The starting design was an antibody Fv that sat mainly through its heavy-chain loops on the target, a bacterial dipeptidyl-peptidase SH3 domain-containing protein from Novosphingobium.

Target sequence: MTVEASPLPIDVPAAQLALLRPADRSDKPHLPVRGDLAHIGLAGRYFVPHYAVPMPHTIKAIAVLRAAGKAEGEELRTLRAGEVFDVLDMSGGWAWGQCEDDMLVGYVELTAIEARP

Starting design: VH: EVQLVESGGGLVQPGGSLRLSCAASGFRMRYNDMNWVRQAPGKGLEWVGEIEPKFLGSTTHYAESVKGRFTISRDDSKNSLYLQMNSLKTEDTAVYYCARNSYGIINGQVHLGGFDPWGQGTTVTVSS VL: DIVMTQTPLSLSVTPGQPASISCKSSQSLLDIFGHIRLNWVLQKPGQSPQRLIYEASLRASGVPDRFSGSGSGTDFTLKISRVEAEDVGVYYCMQSLSGTTFGQGTKLEIK

Modelled complex:
Amino acid sequence: MTVEASPLPIDVPAAQLALLRPADRSDKPHLPVRGDLAHIGLAGRYFVPHYAVPMPHTIKAIAVLRAAGKAEGEELRTLRAGEVFDVLDMSGGWAWGQCEDDMLVGYVELTAIEARP
Amino acid sequence: EVQLVESGGGLVQPGGSLRLSCAASGFRMRYNDMNWVRQAPGKGLEWVGEIEPKFLGSTTHYAESVKGRFTISRDDSKNSLYLQMNSLKTEDTAVYYCARNSYGIINGQVHLGGFDPWGQGTTVTVSS
Amino acid sequence: DIVMTQTPLSLSVTPGQPASISCKSSQSLLDIFGHIRLNWVLQKPGQSPQRLIYEASLRASGVPDRFSGSGSGTDFTLKISRVEAEDVGVYYCMQSLSGTTFGQGTKLEIK
């Protein structure tokens, strides 16, 4: 993906320039940012319209973490029962979130998870 | 209730080592930057360092006065923060606090909430 | 390193009177996302520090509305409209734009 370098009205530190460029999820598999939504812990580091507070869930039975919220989405890895998955968004039968173990970001079916107290 | 509790302080000779712990409860520490701050007797607050969340690589930053001697680590599975202090000097004598970077949401907008909570502190005395 | 300078370093105030504490940073604390990385902290006698104000002007939960913060850029002020006995302690400004740096502290006492 080509970075669009537009004229900026202020002097921007080099470390903050990455926040001005949308990133493809596939380029940063451990970064919980998606278009208009990011993990709340990224506030002050990544600018998005919305931030989500992670909601911890437990994987109920063997499930697949996918790159997209659909059954034909690319398989990223297998999730085992008892793993913790931090949910950031739910839509269309899928949860988008982050694995606690290895920090991988992706989609898992809602039927495969249950909320943690 | 959200709490931080420090432990591990004590008396140690110059050149010695000590490991402090900070136990978090009432929230999942893994989502936050965590800090150590110290206060020498009769003096003001001095930041020691920070550690970022694991999802950002657990990167640490230190005040110049402690670089190379102190190491901050975290164990999010135990909801705990640590400070390993080596090559201790008498000027390291202080009460050591841990503190969480926080946030607030007001009218749908996210704000950076400073340090909240702070722990009660644990005392380190470095003396011959 | 961002230097934080507080004035005065000590205040003695008659109960019911206002108090004002100034904090100046060596560079602007406004980040590119519009957050003002300035906070105020109170340490009451014998206690650990506690948050008062974040983002220069936002009161923490439970902080009375007689406390107000203002300022932008490099110059910041904490005001107490009517000082009460429970306000005794040391007030610190602190920046979080680049690492963390505290001001020297301002000790507030009651006459």

Residues are numbered sequentially along each chain. Heavy Asp33 and Glu52 formed salt bridges with target Arg45, while heavy Tyr31 and Phe55 both met target His39. CDR-H3 covered target Ile40, Ala43 and Tyr51, and light Phe33 lay against the target loop around Gly44. All structures and binding effects here came from computer models, not measurements.

## Design 1: heavy Leu112Phe

Heavy Leu112Phe enlarged a CDR-H3 residue that rested on target Ala43. Relative to the starting design, it made the antibody a poorer predicted binder. No reliable pose emerged, so crowding by the ring remained only a guess.

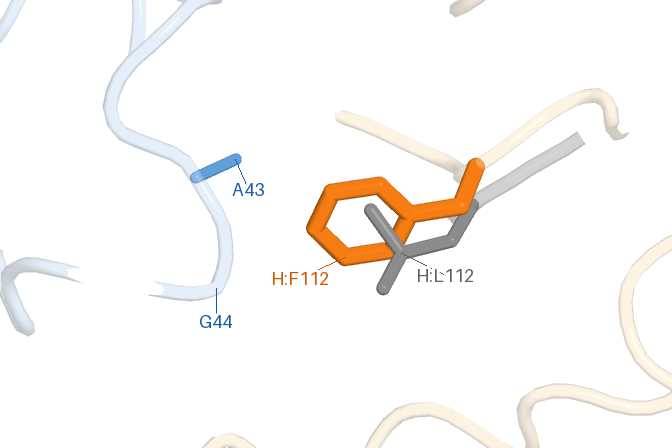
Heavy Leu112Phe, with the old side chain gray, the new one orange, and target Ala43 and Gly44 blue. Only one of the repeated predictions is pictured each time, with dashes for its possible hydrogen bonds; the text counts only contacts that most of the models share.

## Design 2: heavy Lys54Arg

Heavy Lys54Arg replaced a CDR-H2 lysine that touched target Met103 and hydrogen-bonded to the target Asp101 backbone. The variant showed essentially no change in computed affinity. Arginine kept both contacts despite a shifted pose, suggesting that either long, basic side chain served.

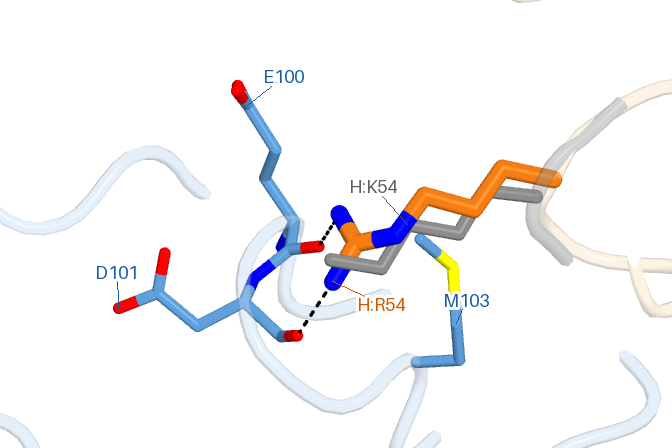
Heavy Lys54Arg beside target Glu100, Asp101 and Met103.

## Design 3: heavy Tyr103Lys

Heavy Tyr103Lys removed a CDR-H3 ring that leaned on target Ile40. The modeled complex suggested much tighter binding, and this became the running best. The pose shifted, and lysine touched target Ile40 and Ala43 while hydrogen-bonding to the Gly41 and Ala43 backbone. Its flexible chain probably delivered an amino group to carbonyls that tyrosine had missed, outweighing repulsion from nearby target Arg45.

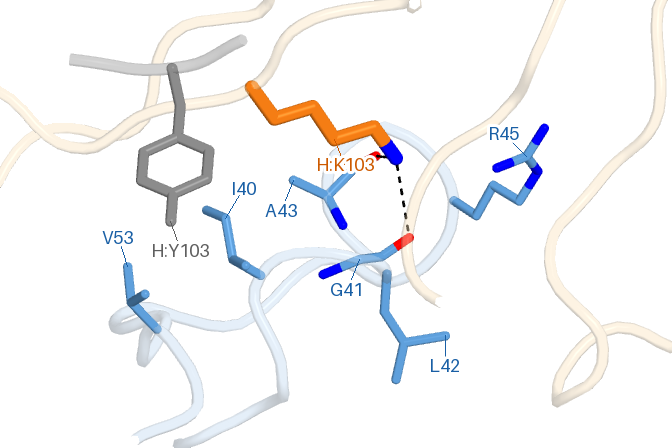
Heavy Tyr103Lys among target Ile40, Gly41, Ala43 and Arg45.

## Design 4: heavy Ile105Met

Heavy Ile105Met altered a CDR-H3 contact with target Ile40 and Tyr51. Taken alone, the variant was expected to bind about as tightly as the running best. Methionine kept only Ile40, but new contacts elsewhere, including heavy Phe55 with target Met103, may have compensated.

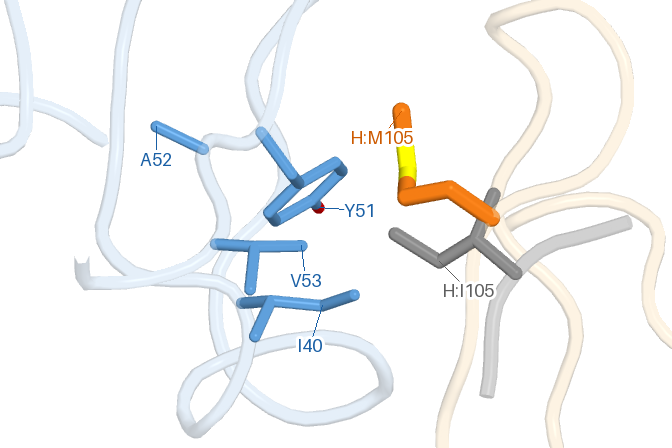
Heavy Ile105Met near target Ile40 and Tyr51.

## Design 5: heavy Glu52Asp+Lys54Arg

Heavy Glu52Asp+Lys54Arg changed two CDR-H2 residues, the first salt-bridged to target Arg45 and the second touching target Met103. The pair made the antibody a better predicted binder and was carried forward. Both interactions survived in a shifted pose, and heavy Lys103 no longer sat near target Arg45, possibly easing repulsion. Neither substitution was tested alone on this background, so the credit belonged to the pair.

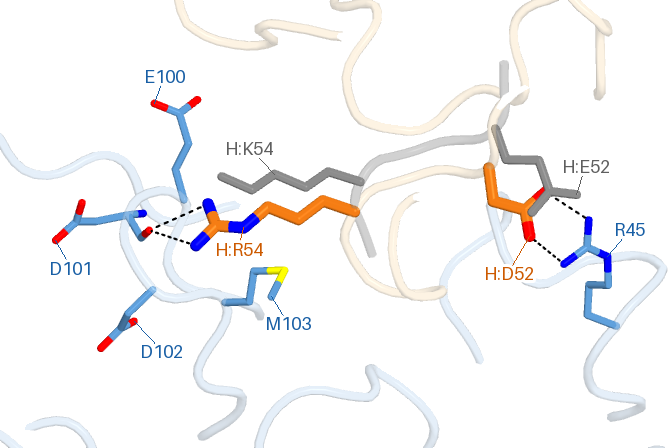
Heavy Glu52Asp+Lys54Arg with target Arg45, Asp101 and Met103.

## Design 6: heavy Lys103Tyr

Heavy Lys103Tyr restored tyrosine where lysine bonded to the backbone of target Gly41 and Ala43. The result was a large loss in predicted affinity. The complex could not be placed confidently, but the reversal supported the inference that lysine's hydrogen bonds mattered.

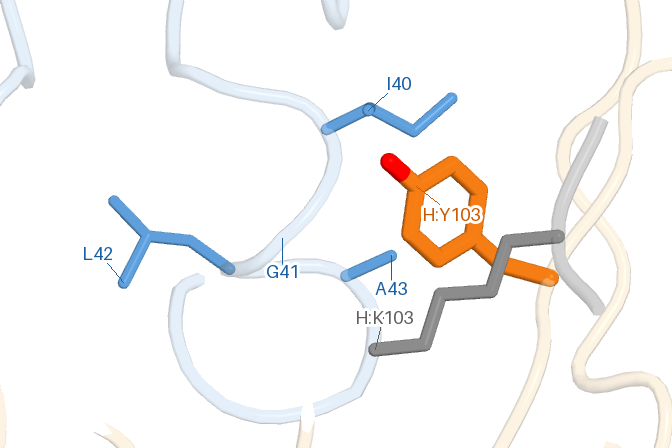
Heavy Lys103Tyr beside target Ile40, Gly41, Leu42 and Ala43.

## Design 7: heavy Gly104Glu

Heavy Gly104Glu added an acidic side chain where CDR-H3 grazed target Ile40. The model suggested looser binding than the running best. Glutamate found no stable partner, and the pose moved, separating heavy Ile105 from target Tyr51. The cost may therefore have been indirect.

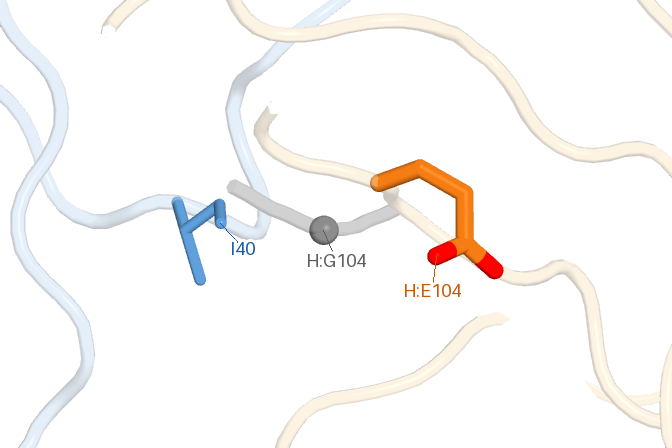
Heavy Gly104Glu near target Ile40.

## Design 8: heavy Phe55Thr

Heavy Phe55Thr replaced a CDR-H2 ring nestled among target Pro32, His39, Gly41 and Leu42. On its own, this variant was expected to bind far less tightly than the running best. The pose shifted, and threonine reached only His39, probably being too small and polar to cover the patch.

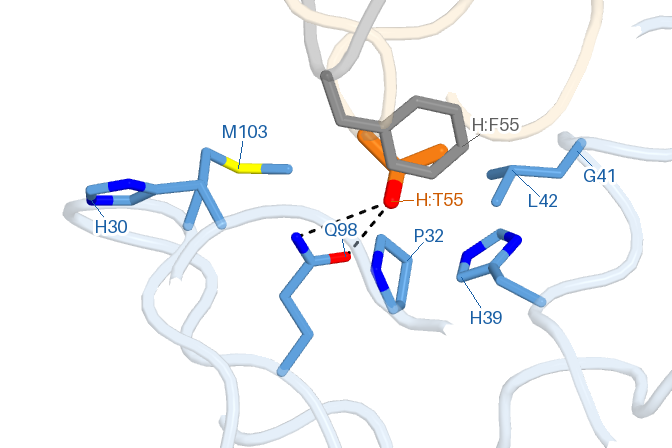
Heavy Phe55Thr among target Pro32, His39, Gly41 and Leu42.

## Design 9: heavy Leu112Glu

Heavy Leu112Glu put a charge where leucine met target Ala43. Relative to the running best, it made the antibody a far poorer predicted binder. There was no trustworthy pose to explain this, but the losses with both phenylalanine and glutamate suggested a preference for a medium-sized aliphatic residue.

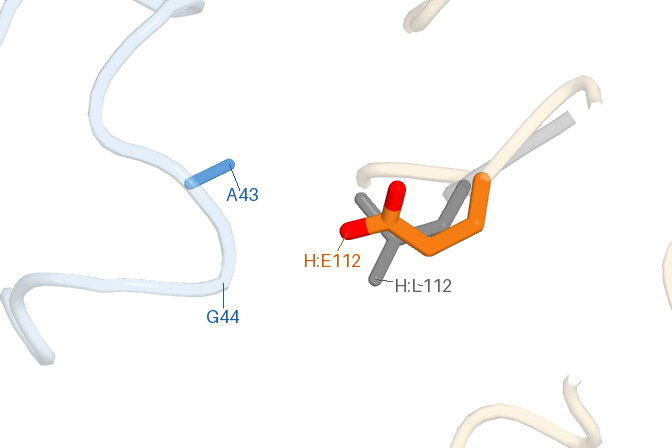
Heavy Leu112Glu beside target Ala43 and Gly44.

## Design 10: heavy Tyr31Leu

Heavy Tyr31Leu replaced a CDR-H1 tyrosine that lay against target His39, Pro54 and Asp86 and hydrogen-bonded to that aspartate. Computed affinity fell sharply. Leucine retained only Pro54, suggesting that hydrophobicity could not replace a broad ring tipped with a hydroxyl.

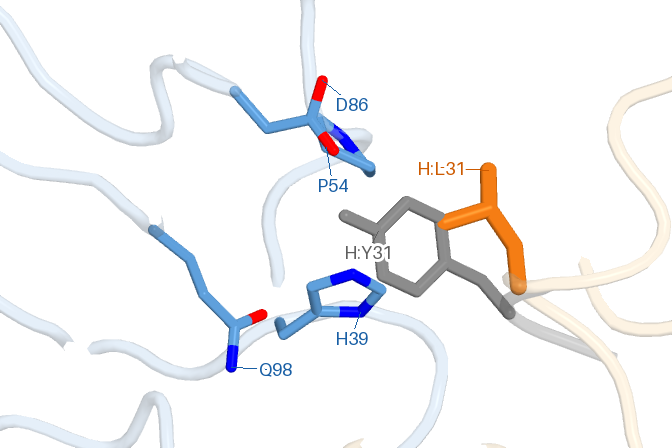
Heavy Tyr31Leu with target His39, Pro54 and Asp86.

## Design 11: heavy Arg30Asn

Heavy Arg30Asn shortened a CDR-H1 residue that touched target Glu100 and bonded to its backbone. The modeled complex suggested essentially unchanged binding. Asparagine only brushed target Asp86, Glu100 and Met103, so arginine's contacts seemed dispensable, or were offset by heavy Tyr31 reaching target Met103.

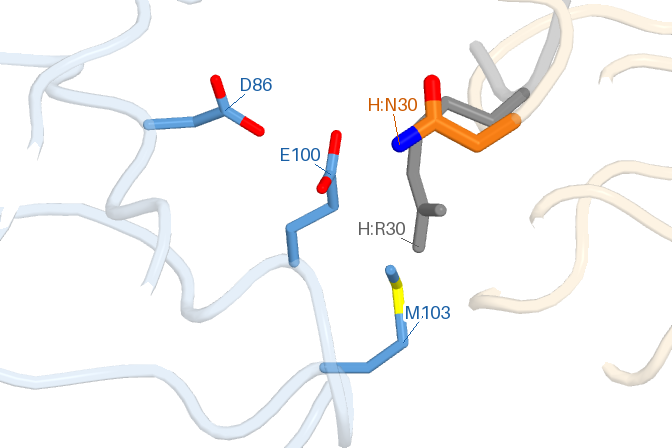
Heavy Arg30Asn near target Asp86, Glu100 and Met103.

## Design 12: heavy Asp33Glu

Heavy Asp33Glu lengthened the CDR-H1 acid paired with target Arg45. Taken alone, the variant was expected to bind more tightly, and it became the running best. The salt bridge persisted, and no new contact explained the gain. The extra methylene may have let the charges meet more comfortably.

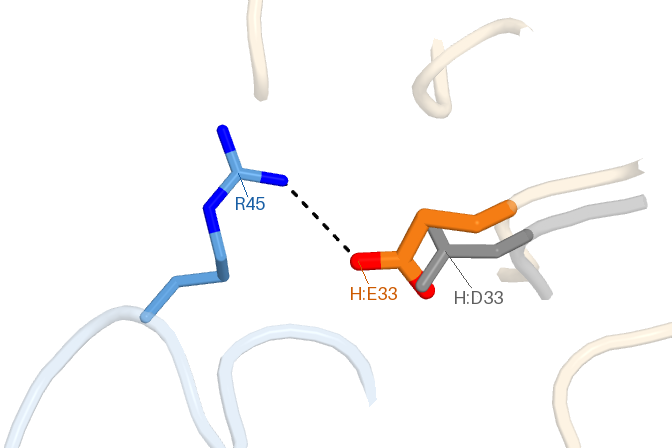
Heavy Asp33Glu beside target Arg45.

## Design 13: heavy Gly104Glu + light Ser96Gly

Heavy Gly104Glu + light Ser96Gly changed a glycine that skimmed target Ile40 and a CDR-L3 serine with no lasting target contact. Relative to the running best, the pair gave a roughly equivalent predicted binder. Neither new residue engaged the target, while heavy Val110 traded target Ile40 for Ala43. Why glutamate was tolerated here was unclear, since both the background and the light chain differed from design 7.

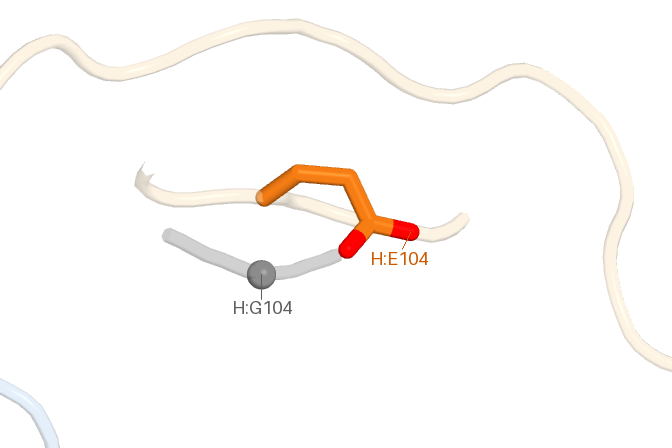
Heavy Gly104Glu, with no target residue close enough to draw.

## Design 14: light Ile32Met

Light Ile32Met changed a CDR-L1 residue that had no consistent target partner in the running best. Predicted affinity stayed about level. Methionine found no partner either, which probably explained the indifference.

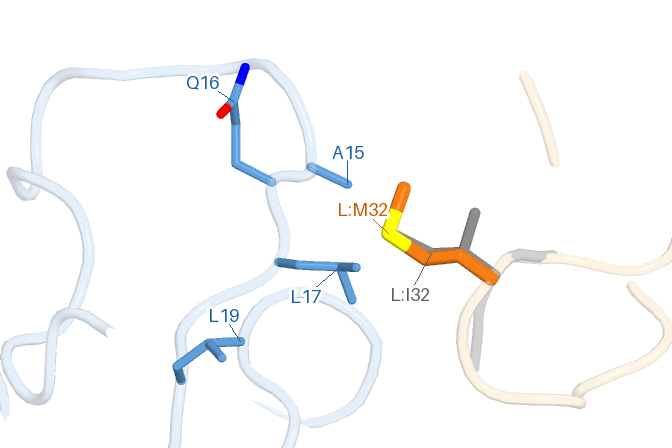
Light Ile32Met with target Ala15, Gln16, Leu17 and Leu19.

## Design 15: heavy Tyr31Leu

Heavy Tyr31Leu, now alongside heavy Glu33, again replaced the ring contacting target His39, Pro54 and Asp86. The model suggested much looser binding than the running best. Leucine again kept only Pro54, and a new salt bridge from heavy Arg30 to target Asp86 apparently could not repay the lost packing and hydrogen bond.

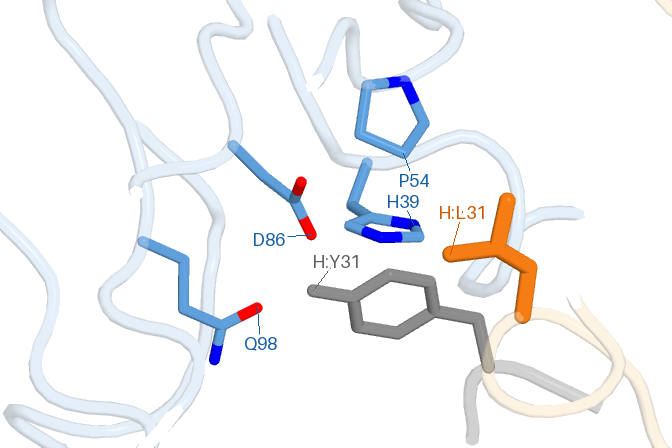
Heavy Tyr31Leu among target His39, Pro54, Asp86 and Gln98.

## Design 16: heavy Arg30Ala+Phe55Met

Heavy Arg30Ala+Phe55Met replaced an arginine touching target Glu100 and a ring contacting target Pro32, His39, Gly41, Leu42 and Met103. The variant was expected to bind less tightly than the running best. Alanine made no stable contact, methionine kept all the ring's partners except Met103, and heavy Arg28 lost its salt bridge to target Asp86. Either substitution could have contributed.

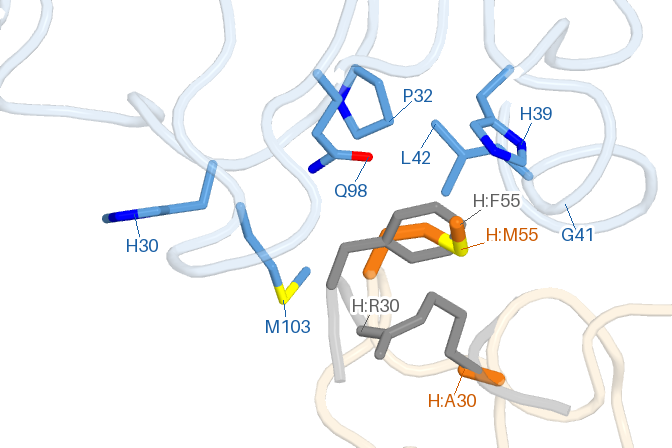
Heavy Arg30Ala+Phe55Met with target Pro32, His39, Leu42 and Met103.

## Design 17: heavy Tyr31Leu+Asp52Asn

Heavy Tyr31Leu+Asp52Asn removed the tyrosine bonded to target Asp86 and neutralized an acid paired with target Arg45. Together they made the antibody a far poorer predicted binder. In the shifted pose, leucine held only target Pro54, and asparagine merely grazed target Pro9 and Arg45. Because Tyr31Leu alone had been very costly, any added penalty from the lost salt bridge was uncertain.

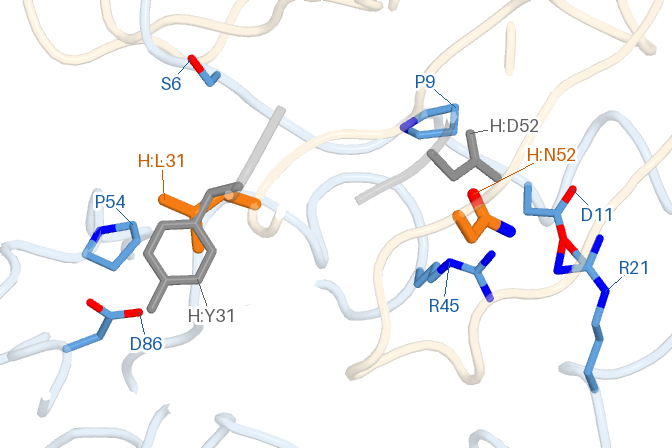
Heavy Tyr31Leu+Asp52Asn with target Pro9, Arg45, Pro54 and Asp86.

## What the predictions favored

The overall best was design 12, carrying heavy Asp33Glu+Glu52Asp+Lys54Arg+Tyr103Lys. Its interface was modeled with confidence, and it was predicted to bind far better than the start.

Final design: VH: EVQLVESGGGLVQPGGSLRLSCAASGFRMRYNEMNWVRQAPGKGLEWVGEIDPRFLGSTTHYAESVKGRFTISRDDSKNSLYLQMNSLKTEDTAVYYCARNSKGIINGQVHLGGFDPWGQGTTVTVSS VL: DIVMTQTPLSLSVTPGQPASISCKSSQSLLDIFGHIRLNWVLQKPGQSPQRLIYEASLRASGVPDRFSGSGSGTDFTLKISRVEAEDVGVYYCMQSLSGTTFGQGTKLEIK

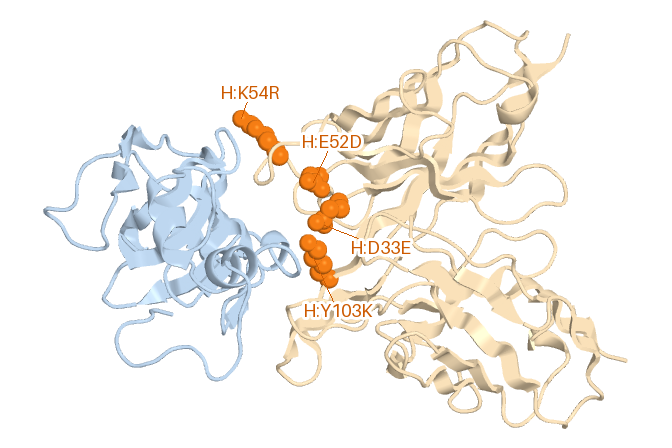
The final complex, with the target pale blue, the antibody pale orange and the substituted side chains as orange spheres.

The predictions favored lysine at heavy 103, donating hydrogen bonds to the backbone of target Gly41 and Ala43, and two acids facing target Arg45, best as heavy Glu33 and Asp52, the latter introduced with Arg54. They also favored two aromatic anchors: heavy Tyr31 to reach target Asp86, and heavy Phe55 to cover the patch around target Pro32 and Leu42. Leucine suited heavy 112, against target Ala43.

Heavy 30, 54 and 105 and light 32 tolerated the single substitutions tried. The changes to avoid, according to the models, were shrinking either aromatic anchor, returning heavy 103 to tyrosine, placing a ring or an acid at heavy 112 and, less consistently, putting glutamate at heavy 104.